A binder for the THUMP domain of the probable tRNA sulfurtransferase from Treponema pallidum subsp. pallidum faces a chemically mixed site. An exposed strand edge offers backbone hydrogen bonds, nonpolar side chains lie around it, and charged residues stand close by. An 88-residue minibinder has to accommodate all three.

Target sequence: TTAEQALSCLLGITGWAAATACPKTMEAITRCAHAEATLAAREGKRTFRIEARRADKRFCRTSSEIAREVGAVIHQSGALSVDLHYPDVVIFIEVREREAFLYGAR

Starting binder sequence: DKEFRLLVWFNDEKLSDKQRKEFEKKLNKKYKNKLKINEEPDKYDKDDGDYDPGTIFLDIVFYDKDLTKKKKDKIIKVVEKIIKKLNQ

Backbone model:
């Protein structure tokens, strides 16, 4: 059993992640996600999916728009290939009040 | 790296505000000026599928001159230890 499972069961923690913070713009979010994709590619990962969520509903893009736009940039760059069902890596994007956060399984 | 961000999501229904504040207090005591905790409630409507209502979000910032993977792993283990003690 991983420490993540133990934490979720014992204290009502629904999740945790080591993350990268970036400014709340599509440009910064995309740059950070592309960096995550590049690192994953260096580790031998080949496919990806974007999972986006926004706690700040005033942000200029919906969660779906974030996923599509960021995913398109990574795909066009050639860093990784899209696989919506069984990706090697999921790049998570969390848009909050002050910052955006990116994290993934690497 | 000089900064390590650890995001933690809490379910209000399973952990009292008092227990969460004690967690934060113990972390602050352990790391003092090398720690900052930013707390945000997750109270957005889930009609678009983005959230668990009642979740509390913590953005925990750890500072060090050189945060190696080993140091980051140690921080995670300290956090786990504090959580286990609070569950007793």
């Amino acid at each position: 059993t991983t420490a993540e499972q133990a934490l979720s069961c014992l204290l009502g923690i629904t999740g945790w992640a080591a993350a990268t913070a970036c400014p709340k713009t599509m440009e910064a979010i995309t740059r950070c996600a592309h960096a995550e994709a590049t690192l994953a590619a260096r580790e031998g990962k080949r496919t990806f999916r974007i999972e986006a969520r926004r706690a700040d509903k005033r942000f200029c893009r919906t969660s779906s728009e974030i996923a599509r736009e960021v995913g398109a940039v990574i795909h066009q760059s050639g860093a990784l290939s899209v696989d919506l069902h069984y990706p090697d890596v999921v790049i998570f994007i969390e848009v909050r009040e002050r910052e955006a956060f990116l994290y993934g399984a690497r | 790296d000089k900064e390590f961000r650890l995001l933690v999501w809490f379910n209000d229904e399973k952990l009292s505000d008092k227990q969460r504040k004690e967690f934060e207090k113990k972390l602050n005591k352990k790391y003092k000026n090398k720690l900052k905790i930013n707390e945000e409630p997750d109270k957005y409507d889930k009609d678009d599928g983005d959230y668990d209502p009642g979740t509390i979000f913590l953005d925990i910032v750890f500072y060090d001159k050189d945060l190696t993977k080993k140091k980051k792993d140690k921080i995670i283990k300290v956090v786990e230890k504090i959580i286990k003690k609070l569950n007793q």

All structures and effects described here are computed predictions, and binding has not been measured.

The binder's first strand pairs with the target edge between G12 and A19, while a binder loop reaches toward target R53, R54 and K57. The starting binder serves as the working design until a mutant improves on it.

## Mutant D1G

Binder D1, at the amino terminus, has no stable contact with the target. Replacing it with glycine leaves predicted binding about the same. Glycine makes no lasting contact either, and the substitution is not kept.

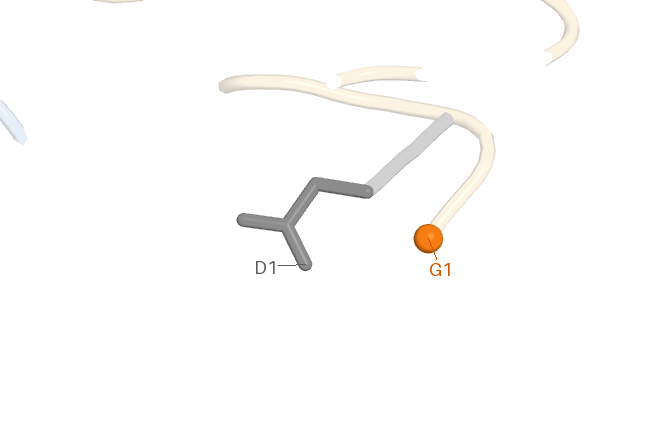
D1G, with the old side chain in gray and the new residue in orange; target residues, blue in close-ups, are too distant to appear. The close-ups each come from a single predicted structure, whose polar contacts are dashed; the discussion ignores those that don't recur across predictions.

## Mutant Y44D

Binder loop residue Y44 rests against target R54 and A55 and hydrogen-bonds to the A55 backbone. With aspartate here, binding is predicted to be essentially unchanged. D44 gives up these contacts, which suggests that they contribute little. Tyrosine stays.

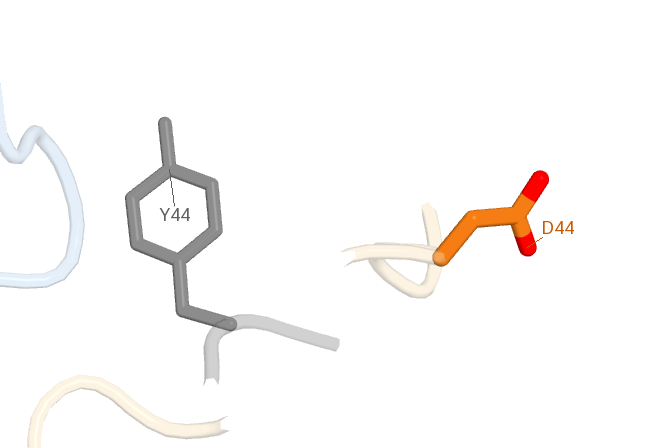
Y44D, with the old binder overlaid on the new pose and no target residue near enough to draw.

## Mutant L7F

On the first strand, binder L7 pairs its backbone with target A17 and fits its side chain against A19, F101 and Y103. Phenylalanine is predicted to impair binding severely and is rejected. F7 keeps the same partners, but binder F57 loses contact with target F101, and binder R5 loses its salt bridge to E99. The larger ring may crowd its neighbors.

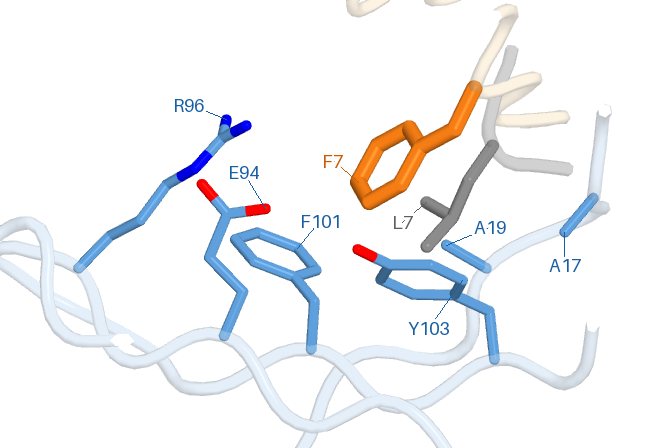
L7F among target A17, A19, F101 and Y103.

## Mutant W9R/I83K

Binder W9 pairs with the backbone of target T14 and G15 and lies against G15, W16 and Y103. Binder I83, on the second helix, touches target L7 and I13. Together the substitutions are predicted to impair binding greatly, and both are dropped.

R9 preserves the pairing and forms a salt bridge with target E94, but leaves the aromatic residues, while K83 moves to target L11. Lost hydrophobic packing is the likely cause, although the damage cannot be assigned to either position.

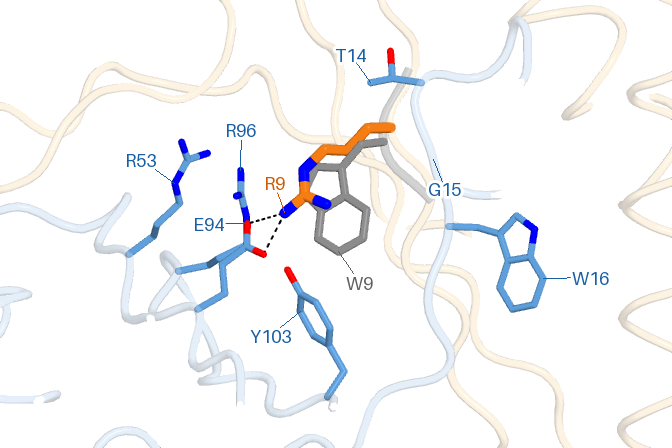
W9R with target T14, G15, W16, E94 and Y103.

## Mutant R5F/D48W

Binder R5 pairs with the backbone of target A19 and forms a salt bridge to E99; binder loop residue D48 forms salt bridges to target R54 and K57. Predicted binding hardly moves. F5 retains the pairing and meets target A21 and F101, whereas W48 only grazes R54 and A55. Either the salt bridges matter little or new contacts offset their loss. Neither substitution is kept.

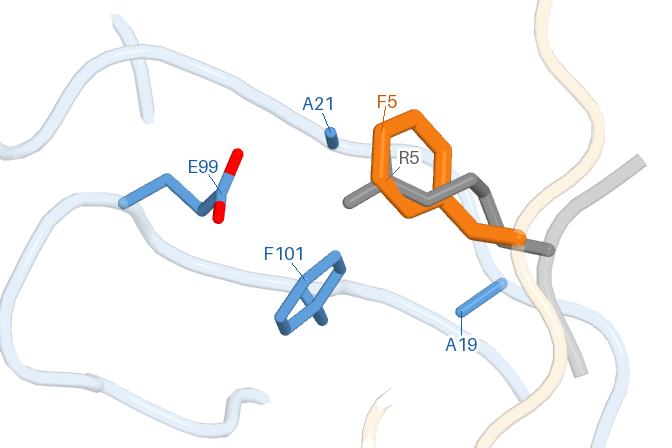
R5F beside target A19, A21, E99 and F101.

## Mutant Y44W

Tryptophan replaces binder Y44, the neighbor of target R54 and A55. The change is predicted to be neutral for binding and is set aside. W44 merely brushes target K57, so the larger ring apparently finds no pocket to fill.

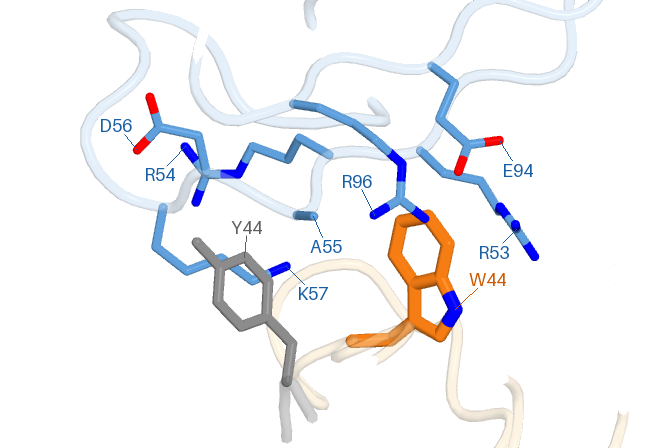
Y44W near target R53, R54, A55 and K57.

## Mutant L7E/D50E

Binder L7 sits against target A19, F101 and Y103. Binder loop residue D50 touches target R53, forms a salt bridge to K57 and hydrogen-bonds to S63. The pair is predicted to impair binding sharply and is discarded.

E7 holds its backbone pairing but loses target Y103, and E50 has no persistent partner. Placing a carboxylate on a nonpolar patch is plausibly costly, though this mutant does not separate that effect from the loop change.

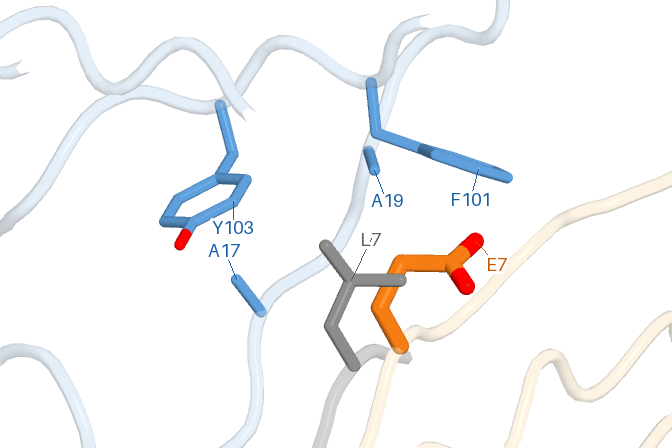
L7E with target A17, A19, F101 and Y103.

## Mutant R5H/L7Y

Both substitutions fall on the binder's first strand, where R5 pairs its charge with target E99 and L7 covers target A19, F101 and Y103. This mutant is predicted to impair binding strongly and is not adopted.

The binder shifts on the target. H5 trades the salt bridge for contact with target F101, while Y7 leaves F101 and hydrogen-bonds to target R96. Binder F57 loses both of those target residues. Given L7F, a poor fit of rings at position 7 seems likely, but H5 may contribute.

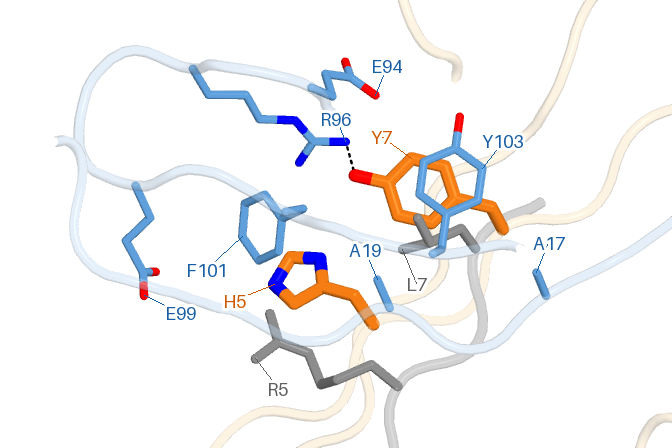
L7Y and R5H with target A19, R96, E99, F101 and Y103.

## Mutant Y44L

Leucine removes the ring and hydroxyl of binder Y44, which contacts target R54 and A55. No appreciable change in binding is predicted. L44 leans on target R53 instead, and binder D50 loses its bonds to target K57 and S63, suggesting that the loop can rearrange cheaply. The working design stands.

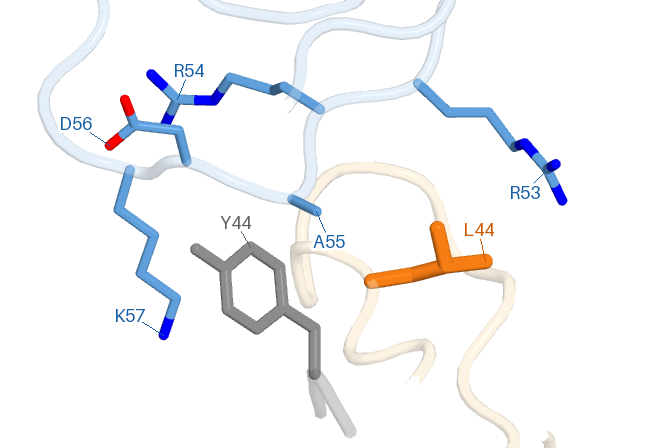
Y44L alongside target R53 through K57.

## Mutant Y44M/N87F

Binder Y44 lies on target R54 and A55, and binder N87, on the second helix, lightly touches target L10 and L11. Binding is predicted to stay much as it is. M44 settles against target R53 and F87 finds no stable partner, so added hydrophobicity seems to buy little. Neither is retained.

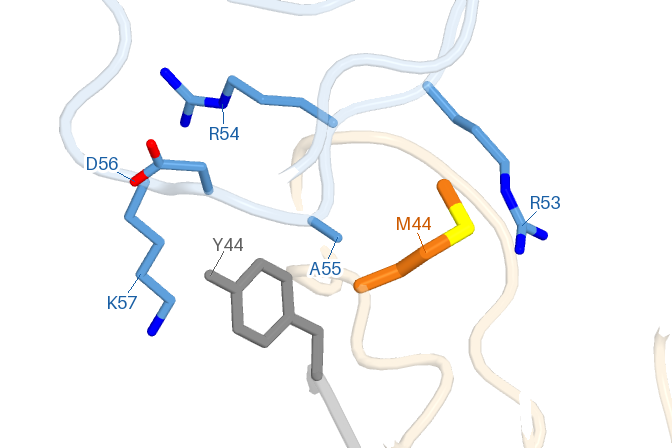
Y44M near target R53 through K57.

## Mutant T55E

Binder T55, on the third strand, makes only glancing contact with target T14. Glutamate is predicted to improve binding. E55 hydrogen-bonds to T14 and forms salt bridges with target R53 and R106, and binder W9 gains contact with R106. The longer, negative side chain probably reaches positive charges that threonine cannot. T55E enters the working design.

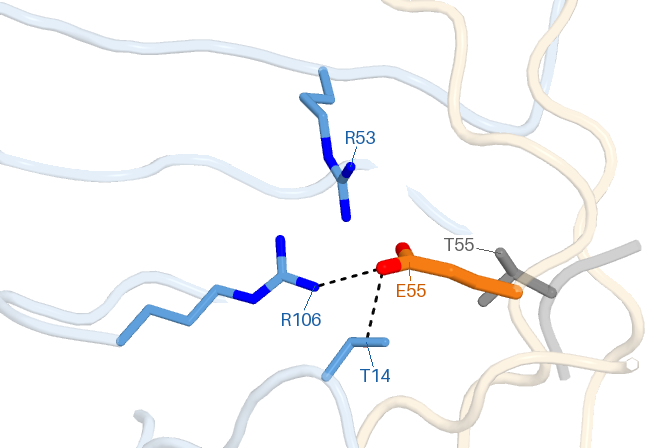
T55E with target T14, R53 and R106.

## Mutant E3P

Binder E3 begins the first strand and has no lasting target contact. Proline is predicted to impair binding and is rejected. P3 also lacks a partner, and distant binder N87 moves from target L10 to L11. These contacts do not explain the result; proline, with its constrained backbone and missing amide hydrogen, may disturb the strand.

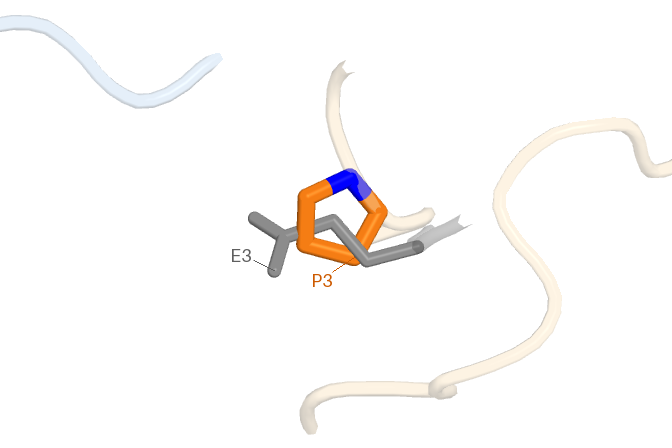
E3P, with no target residue close enough to show.

## Mutant F4N

Binder F4, on the first strand, covers target A18. Changing it to asparagine is predicted to impair binding, so phenylalanine remains. N4 only skims target A19, while binder E3 moves against target A18 and A19. A small polar side chain is probably a poor replacement for the ring over this nonpolar spot.

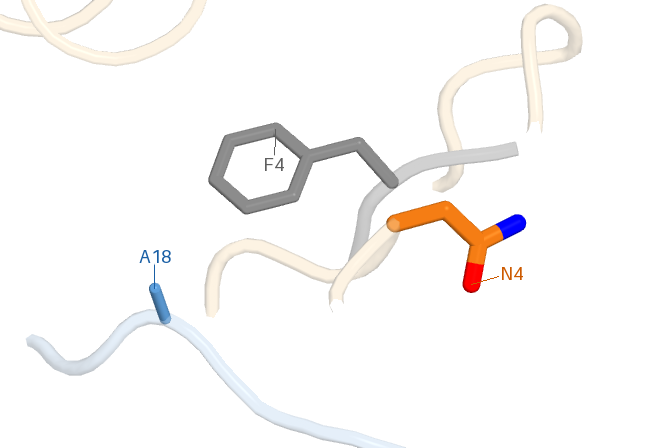
F4N next to target A18.

## Mutant D1G/F62I

Neither binder D1 nor binder F62, on the third strand, holds a contact with the target. The combination is predicted to improve binding, and both substitutions join T55E in the working design.

G1 and I62 also stay out of the interface. Elsewhere, binder Q19 gains a hydrogen bond to the target G12 backbone, binder V79 meets target W16, and binder N87 moves from target L10 to L11. D1G alone is neutral in the starting design, which hints that F62I adjusts how the helices sit, but F62I is not tested alone.

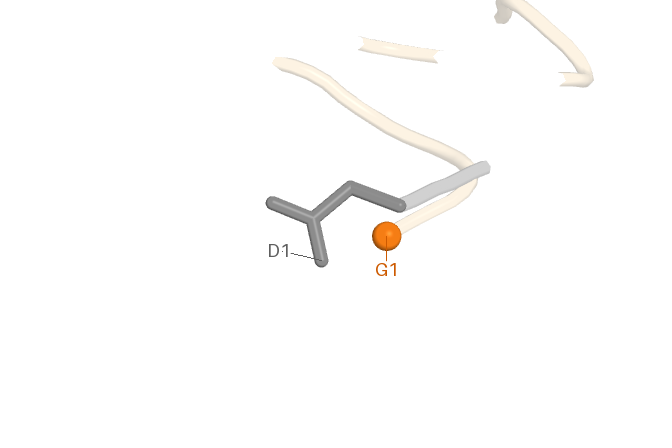
D1G, with no target residue within drawing distance.

## Mutant K2N

Binder K2, in the terminal loop, has no regular target partner. Asparagine has little predicted effect on binding. N2 likewise makes no stable contact, presumably lying outside the interface, and is not carried forward.

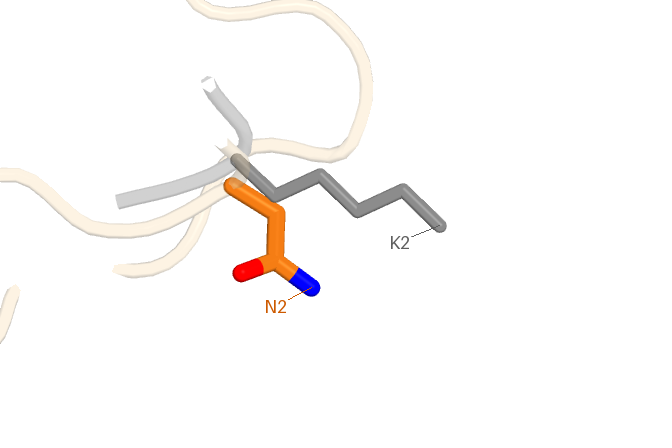
K2N, with no target residue near enough to appear.

## Mutant V8D

Binder V8, on the first strand, nestles against target I13 and W16. Aspartate is predicted to impair binding by a wide margin, and valine stays. D8 still touches W16 but loses I13, and contacts from binder N11 and Q19 to target G12 are lost. The likely penalty is stripping water from a charge amid nonpolar side chains.

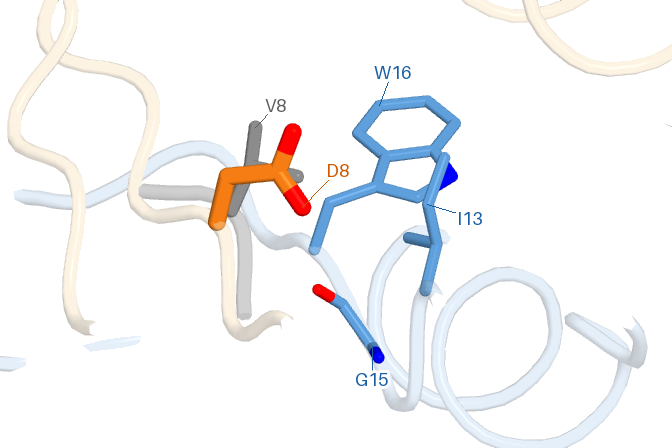
V8D with target I13, G15 and W16.

## What the target asks of a binder

The best design overall is D1G/T55E/F62I. It is predicted to bind better than the start, with a confidently modelled interface.

Final binder sequence: GKEFRLLVWFNDEKLSDKQRKEFEKKLNKKYKNKLKINEEPDKYDKDDGDYDPGEIFLDIVIYDKDLTKKKKDKIIKVVEKIIKKLNQ

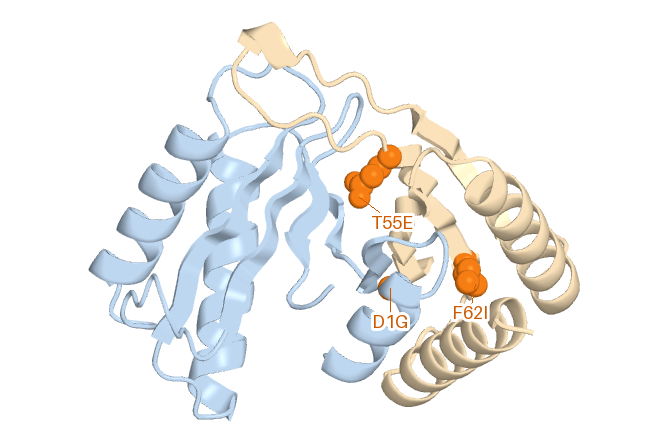
The final complex, with the target pale blue, the binder pale orange and side chains that differ from the start as orange spheres.

The predictions favor a binder strand paired with the target edge through positions 5, 7, 9 and 11 and lined with nonpolar side chains. These include phenylalanine at 4 over target A18, leucine at 7 against target A19, F101 and Y103, and valine at 8 against target I13 and W16. Binder W9 and I83 also appear worth keeping, although they are only tested together. Beside this core, glutamate at binder 55 suits target T14 and R106, and changes outside the interface can help, as D1G/F62I suggests.

Binder position 44 tolerates varied side chains without predicted gain. The predictions argue against charges in the nonpolar core, aromatic rings at binder position 7, a small polar residue at 4 and proline at the start of the pairing strand.